Mutational trials of an antibody Fv against competence protein ComFB

The target was competence protein ComFB from Bacillales. The site addressed by the antibody Fv was a mainly helical surface bordered by loops.

Target sequence: MAIRNVMEMIVRDVLLNNKQELKLTCSCDRCLNDIMAHALNHLPPRYIVNSDHQPYVRVMHEADRDGAINILRVVTQAAIVVSANPRCQEHKVLR

Starting Fv: VH: EVQLVESGGGLVQPGGSLRLSCAASGFTFSNYLMHWVRQAPGKGLEWVAATFAKMDYETYADSVKGRFTISADTSKNTAYLQMNSLRAEDTAVYYCARFLAPEIFALAYWGQGTLVTVSS VL: DIQMTQSPSSLSASVGDRVTITCRASQSIVNDLAWYQQKPGKAPKLLIYSASTLQSGVPSRFSGSRSGTDFTLTISSLQPEDFATYYCQQYLLPFTFGQGTKVEIK

Modelled complex:
């Protein structure tokens, strides 16, 4: 049974659409994934059963109605967290 | 050890300007959001502004937006709050503060505060 | 902006009493909530972060909990040194504080 947190797609879209405006110190895949993970841990999850495309549309509307955390505010704060201590720079230094 | 020391407070007339400084030590300054929080006499706490130099990030409370400018000089480990068009309601003790840890933005470190009085 | 509604504004209690202070957020903040203690003439002191995690050096009589957007600070057995004003604060930028609760010991 495939269960998905639809917030993963929403956070990914918000991050990628705002990547330039955020002025990230690093936008490598590891740093982007770290930002997404931090943001997702600070947002209420929205799980769906991924059996067809129609449940996805319905859950997206419900996510918009859940008393708002501004997703961009959470993503911005996650970008600050990752930029303060990026893991990719540690791996680049070691290599 | 983390230390934050505010300075630059004083008496100023309405419409005037004042610049506060927060001298920081004991940590890598550029890796932290720096905050200003104020408290009017006998009143509660009000967050004012924050800056994160690595991303040229600044954000302000609505009550000061357009009048105050937060900045940082990483070579001096100092954050600044430029306050313009001051009003009587800006009278407060101004604290600078830093968050606890990279993923925890709760304000664990505070300076002693500097008093700003806006009065005719 | 996210409003924090804190209650009560003040209370009086005896040493040994259980004290409860509440905050309600106007929107979901998940667990991004801190509690501070402030004594007259001093900067605030962080007590609890992430809604329920005790800061290092804070006595275990302090605890925090969350139910949805309702947050609670509890002092299980009030001590004389707990006379202070307490603030909740949400820490999704821009930050906001509750109005404060003055705890007086009789």
């Amino acid at each position: 049974m495939a269960i998905r947190n639809v917030m993963e797609m929403i956070v990914r879209d918000v991050l990628l659409n705002n990547k330039q405006e955020l002025k990230l110190t690093c936008s490598c895949d590891r740093c982007l994934n770290d930002i997404m993970a931090h943001a997702l841990n600070h947002l209420p999850p929205r799980y769906i059963v991924n059996s067809d495309h129609q449940p996805y549309v319905r859950v997206m509307h419900e996510a918009d109605r859940d008393g708002a955390i501004n997703i961009l505010r959470v993503v911005t704060q996650a970008a600050i967290v990752v930029s303060a201590n990026p893991r990719c720079q540690e791996h680049k230094v070691l290599r | 050890e983390v230390q934050l020391v505010e300075s630059g407070g004083g008496l100023v007339q309405p419409g005037g300007s004042l610049r506060l400084s927060c001298a920081a030590s004991g940590f890598t300054f550029s890796n932290y959001l720096m905050h200003w929080v104020r408290q009017a006499p006998g009143k509660g706490l009000e967050w004012v502004a924050a800056t994160f130099a690595k991303m040229d990030y600044e954000t302000y409370a609505d009550s000061v937006k357009g009048r105050f400018t937060i900045s940082a000089d990483t070579s001096k480990n100092t954050a600044y709050l430029q306050m313009n068009s001051l009003r009587a309601e800006d009278t407060a003790v101004y604290y600078c503060a830093r968050f606890l840890a990279p993923e925890i933005f709760a304000l664990a470190y505070w300076g002693q505060g500097t008093l700003v009085t806006v009065s005719s | 902006d996210i409003q924090m509604t804190q209650s009560p504004s003040s209370l009086s209690a005896s040493v040994g009493d259980r004290v409860t202070i509440t905050c309600r957020a106007s929107q979901s903040i998940v667990n991004d909530l801190a509690w501070y203690q402030q004594k007259p003439g001093k900067a605030p002191k962080l007590l609890i972060y992430s809604a329920s995690t005790l800061q290092s050096g804070v006595p275990s009589r302090f605890s925090g909990s969350r139910s949805g957007t309702d947050f609670t600070l509890t002092i299980s057995s009030l001590q004389p040194e707990d006379f202070a004003t307490y603030y909740c604060q949400q820490y999704l930028l821009p930050f906001t504080f509750g109005q404060g609760t003055k705890v007086e010991i009789k």

All structures and binding outcomes described here were computational predictions, and none was measured experimentally. Residues were numbered sequentially along each chain, not by an antibody scheme, with antibody residues labelled heavy or light.

In the starting model, heavy L33, F52, M55, Y57 and F105 gathered around target I80 and its neighbours on the same helix. The backbones of light Y91 and L93 hydrogen-bonded to target Q77. Other polar contacts joined heavy K54 to the backbone of target S83, heavy D56 to target K23, and light D32 to target H42. Each trial was built on the current lead, initially this starting Fv, and compared with it.

Trial 1. For heavy K54R/light Q27N/light F95Y, predicted binding deteriorated relative to the current lead. Heavy K54 had donated a hydrogen bond to the backbone of target S83, whereas neither light-chain residue had made a consistent contact. All three mutations were chemically conservative, but the variant could not be placed reliably on the target, so the contacts offered no explanation. The starting Fv was kept.

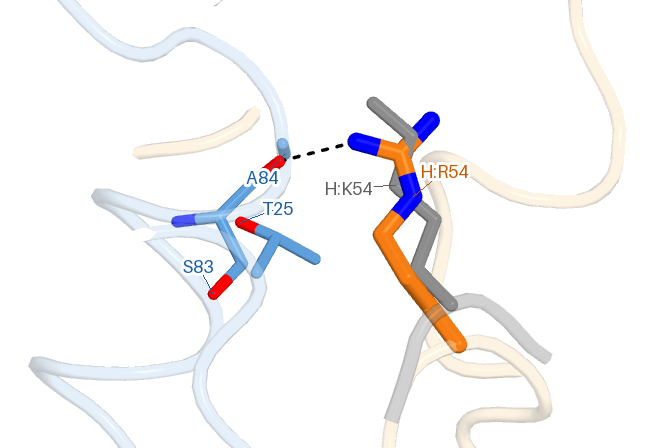
Heavy K54R near target T25, S83 and A84, with the old side chain in gray, the new one in orange and target residues in blue, as in all close-ups. Dashes in these pictures mark polar contacts in a single prediction; the text goes by what most predictions agree on, which may be fewer bonds.

Trial 2. Heavy K54R/light F95Y probably impaired binding, according to the prediction. The binding geometry was again uncertain, leaving the fate of the hydrogen bond to target S83 unknown. The pair was thus unfavorable in this background even without light Q27N, although its two members were not separated. The current lead was unchanged.

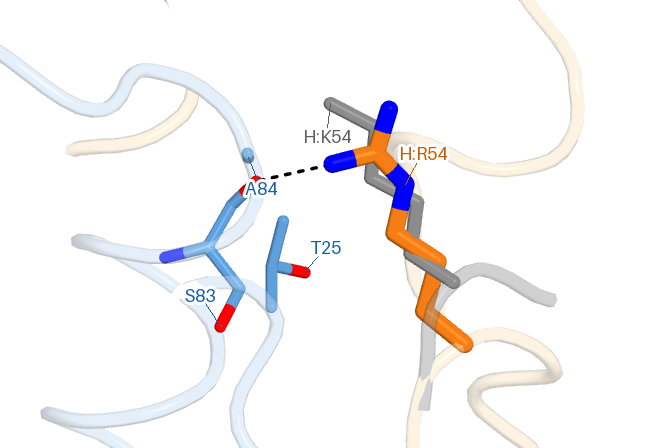
Heavy K54R in trial 2, shown with target T25, S83 and A84.

Trial 3. The affinity of the heavy F52Y/heavy F105L/light P94I variant was estimated to be far lower than that of the current lead. Heavy F52 had rested against target I80, S83 and A84, heavy F105 against target Q77, I80 and V81, and light P94 against target R73. No dependable model of the new complex emerged. Adding a hydroxyl to one ring and replacing the other with a smaller side chain may have disturbed the nonpolar cover over target I80, while removing the proline may have loosened CDR-L3. The variant was dropped.

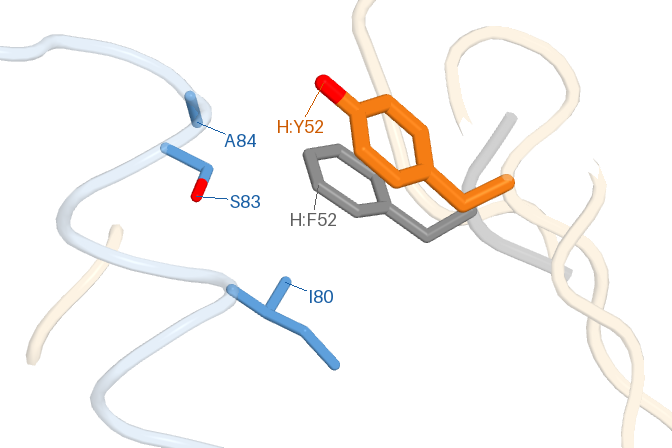
Heavy F52Y, overlaid on the earlier design's pose, with target I80, S83 and A84.

Trial 4. In the heavy F105T/light D32T/light P94D variant, predicted recognition of the target was much poorer, and the mutations were discarded. Threonine was probably too small to span target Q77, I80 and V81 as heavy F105 had. The variant also lacked the light D32 carboxylate, the hydrogen-bond partner of target H42. An aspartate replacing light P94 could in principle have paired with target R73, but the complex was too poorly defined to tell.

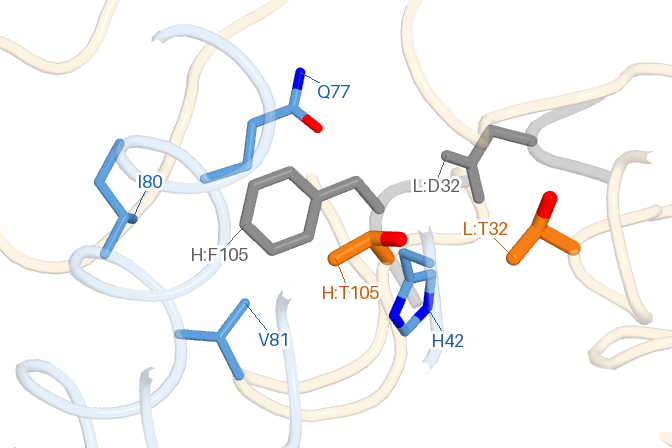
Heavy F105T and light D32T with target H42, Q77, I80 and V81.

Trial 5. With heavy M55F/P102W/E103I, computed binding deteriorated sharply against the current lead, which was retained. Heavy M55 had fitted among target L22, A79, I80 and S83, while heavy P102 and E103 had only grazed the surface around target V81. A rigid ring may have suited the first site less well than flexible methionine, and the other two mutations may have reshaped CDR-H3. No trustworthy structure was available to test either idea.

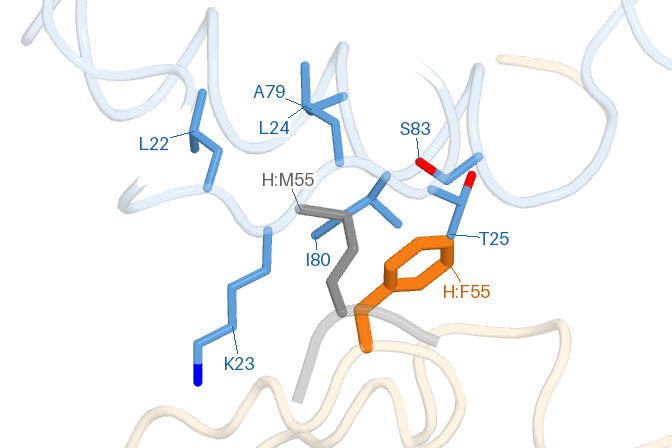
Heavy M55F, superimposed on the earlier design's pose, among target residues including L22, A79, I80 and S83.

Trial 6. Heavy M55F/light Q90D was predicted to impair binding severely and was not carried forward. The variant found no well-defined position on the target. A second loss involving heavy M55F strengthened the suspicion that the space between target L22 and I80 favored methionine. However, although light Q90 had made no lasting target contact, a new charge there could have disturbed CDR-L3 independently.

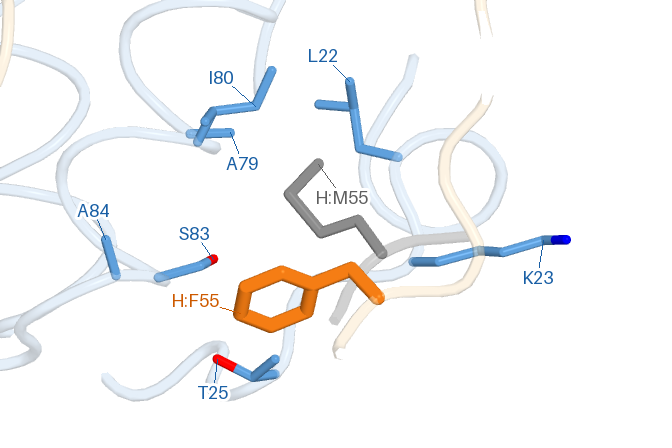
Heavy M55F in trial 6, laid onto the earlier design's pose, with target residues including L22, A79, I80, S83 and A84.

Trial 7. For heavy L33W/Y57H/F105Q, affinity was estimated to be far below that of the current lead, which stayed in place. All three original side chains had touched target I80, with heavy Y57 also reaching target T76. The new contacts could not be assigned. Tryptophan may have crowded this cluster, while histidine and glutamine would have offered more polar surfaces to an aliphatic target residue.

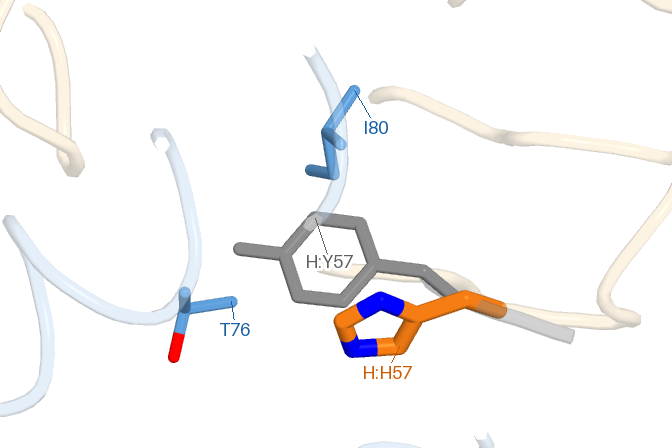
Heavy Y57H, overlaid on the earlier design's pose, beside target T76 and I80.

Trial 8. In the heavy K54R/D56S/F99I variant, modelled recognition of the target was better, and it became the current lead. Heavy R54 hydrogen-bonded to the backbones of both target S83 and A84, where lysine had reached only the former, and it also lay against target T25. Its guanidinium group, with several hydrogen-bond donors, plausibly suited the carbonyls at this helix end, despite the nearby positive charge of target R95. Heavy S56 merely brushed target K23, giving up the salt bridge, and heavy position 99 made no regular contact before or after. Packing of heavy N31 on target A84 and of heavy M55 on target L22 was also lost. Because heavy K54R had appeared in two poorer variants, the gain could not be assigned to arginine alone.

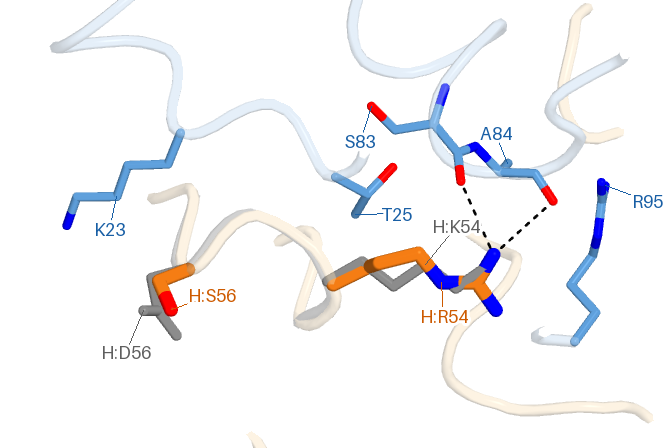
Heavy K54R and D56S with target K23, T25, S83, A84 and R95.

Trial 9. For light L92D/L93E, predicted binding deteriorated greatly relative to the current lead, and both leucines were kept. Light L92 had contacted target V74, and light L93 had leaned on target Q77 while bonding to it through the backbone. The variant had no reliable bound arrangement. Despite the proximity of target R73, two carboxylates, which are costly to remove from water, were probably poor substitutes for this packing.

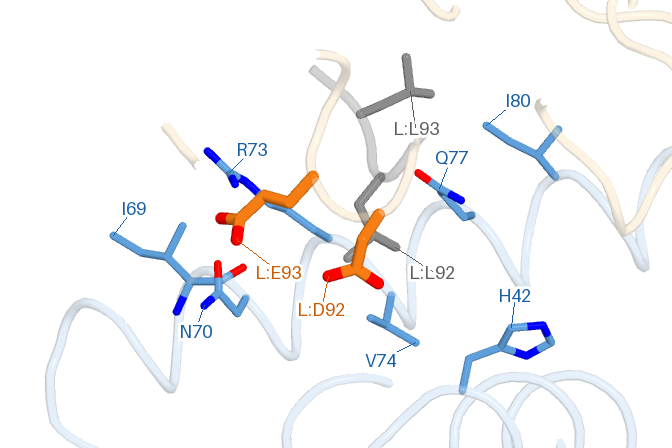
Light L92D and L93E, superimposed on the earlier design's pose, with target residues including R73, V74 and Q77.

Trial 10. Heavy N31K/light F95Y probably improved binding, as modelled, and both mutations joined the current lead. Heavy N31 had lain against target R95, whereas the longer lysine formed a hydrogen bond with target N85, just beyond the helix. Light Y95, like the phenylalanine before it, had no persistent target contact, so any contribution was presumably indirect. Light I2 replaced light P94 against target R73, and light V30 lost contact with target L43. The new hydrogen bond was a plausible source of the gain, but was not tested alone.

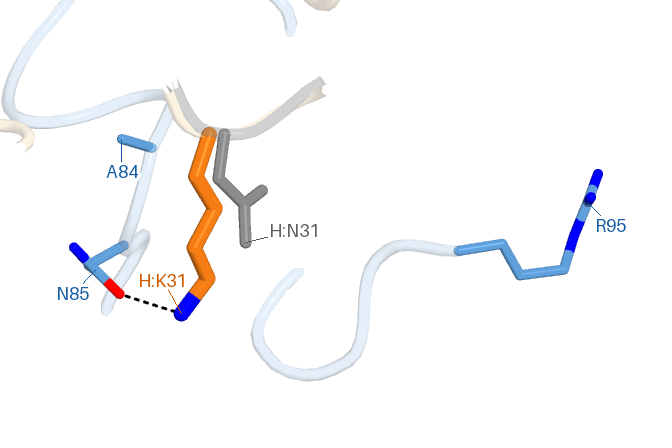
Heavy N31K with target A84, N85 and R95.

Trial 11. The heavy K31Y/R54V/F105Y variant's affinity was estimated to be much lower than that of the current lead, and it was set aside. It could not be positioned with confidence. The lysine that had bonded to target N85 was gone, and valine could not reproduce the side-chain hydrogen bonds from heavy R54 to target S83 and A84. Tyrosine at heavy position 105 may also have brought a hydroxyl too close to nonpolar target I80 and V81.

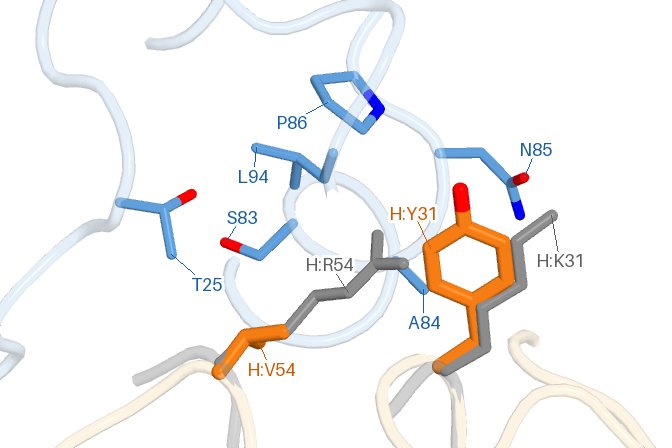
Heavy R54V and K31Y, laid onto the earlier design's pose, with target residues including S83, A84, N85 and L94.

Trial 12. In the heavy R54G/M55K variant, computed recognition was far poorer, so the current lead stood. Glycine removed the side chain that had bonded to the helix end and touched target L94. Lysine introduced a charge where heavy M55 had met target L22, A79 and I80. Either could have accounted for the loss, and the modelled complex was too uncertain to distinguish them.

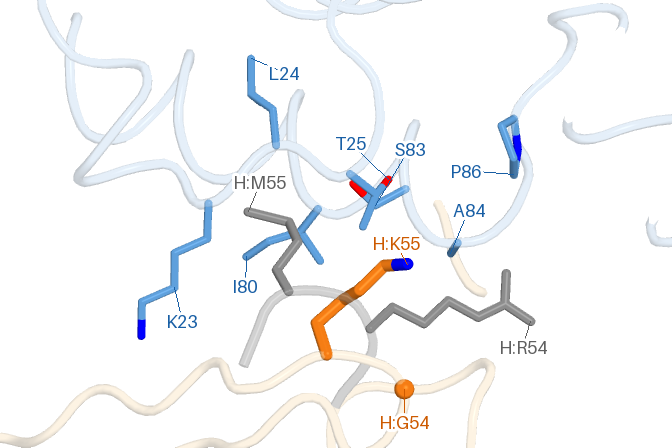
Heavy R54G and M55K with target residues including T25, I80, S83 and A84.

Trial 13. With heavy S30D/K31N/R54K, predicted binding deteriorated compared with the current lead, and the variant was not adopted. Heavy S30 had made glancing contact with target R95, but aspartate formed no stable pairing with it. Heavy N31 lost the hydrogen bond to target N85 and only skimmed target A84. Heavy K54 preserved the bonds to the target S83 and A84 backbones but not arginine's contact with target L94, and light P94 regained contact with target R73. The decline may therefore have reflected the lost contacts beyond the helix.

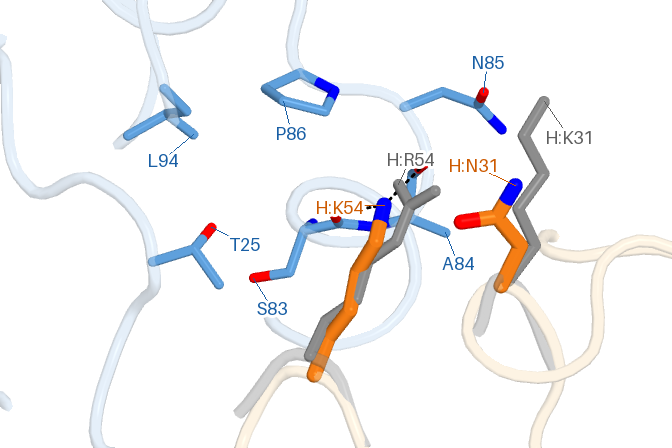
Heavy R54K and K31N with target residues including S83, A84, N85 and L94.

Trial 14. Heavy K31A/light L92P was predicted to impair binding greatly, leaving the current lead unchanged. Alanine could not hydrogen-bond to target N85 and scarcely reached target A84. Light L92 had packed against target R73 in the current lead, whereas proline only grazed target Q77. Light I2 also lost its contact with target R73, although heavy P102 gained one with target A84. Weakening both ends of the interface at once may have explained the size of the effect.

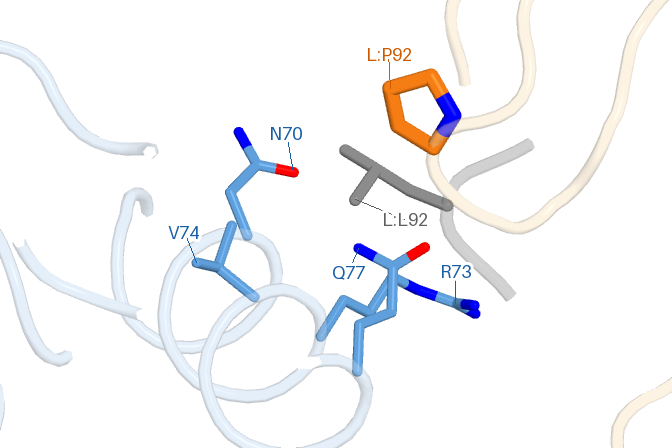
Light L92P with target N70, R73, V74 and Q77.

Trial 15. The affinity of heavy K31G/heavy R54K/light Y95L was estimated to be far lower than that of the current lead. Glycine gave up the bond to target N85, and heavy K54 bonded only to the backbone of target A84. Light L95 made no consistent target contact. Elsewhere, heavy L33 left target I80 and light I2 left target R73, while heavy P102 met target A84 and light P94 met target R73. These new contacts apparently did not offset the lost hydrogen bonds and central packing, and the mutations were discarded.

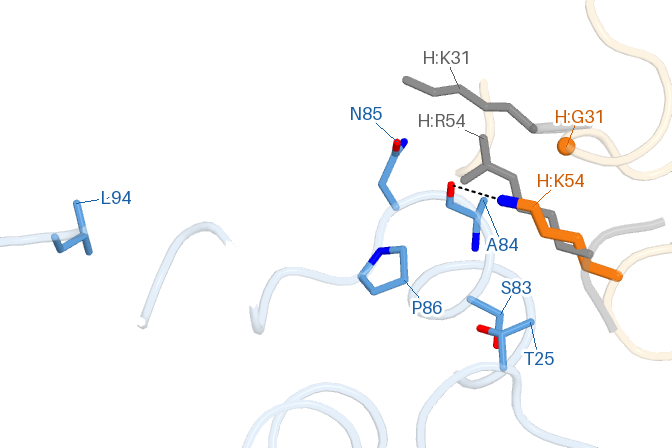
Heavy R54K and K31G with target residues including S83, A84, N85 and L94.

The best design overall was that of trial 10, carrying heavy N31K/K54R/D56S/F99I and light F95Y. Its predicted binding was far better than that of the starting Fv, and its interface was modelled with moderate confidence.

Final Fv: VH: EVQLVESGGGLVQPGGSLRLSCAASGFTFSKYLMHWVRQAPGKGLEWVAATFARMSYETYADSVKGRFTISADTSKNTAYLQMNSLRAEDTAVYYCARILAPEIFALAYWGQGTLVTVSS VL: DIQMTQSPSSLSASVGDRVTITCRASQSIVNDLAWYQQKPGKAPKLLIYSASTLQSGVPSRFSGSRSGTDFTLTISSLQPEDFATYYCQQYLLPYTFGQGTKVEIK

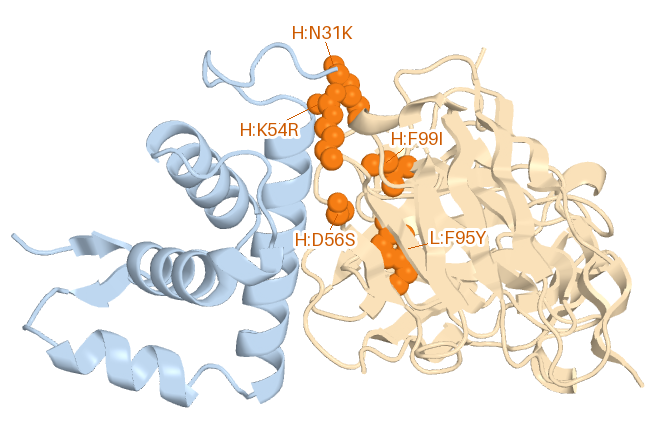
The final complex, with the target in pale blue, the Fv in pale orange and side chains that differ from the start as orange spheres.

Taken together, the predictions favored a nonpolar cluster around target I80, made of aromatic rings at heavy 52, 57 and 105, leucine at heavy 33 and flexible methionine at heavy 55. At the helix end they favored long hydrogen-bond donors, namely heavy R54 for the target S83 and A84 backbones and heavy K31 for target N85. Arginine appeared in improved designs only alongside heavy D56S/F99I, a combination in which the salt bridge to target K23 was dispensable. On the light chain, the favored design kept D32 against target H42, leucines at 92 and 93 near target R73 and Q77, and backbone hydrogen bonds from light Y91 and L93 to target Q77.

Since every trial combined mutations, these preferences for individual positions remained inferences. With that limit, the predictions argued against shrinking, enlarging or adding polarity to the side chains around target I80, shortening the donors at heavy 31 and 54, and placing acidic residues at light 92 and 93 or proline at light 92.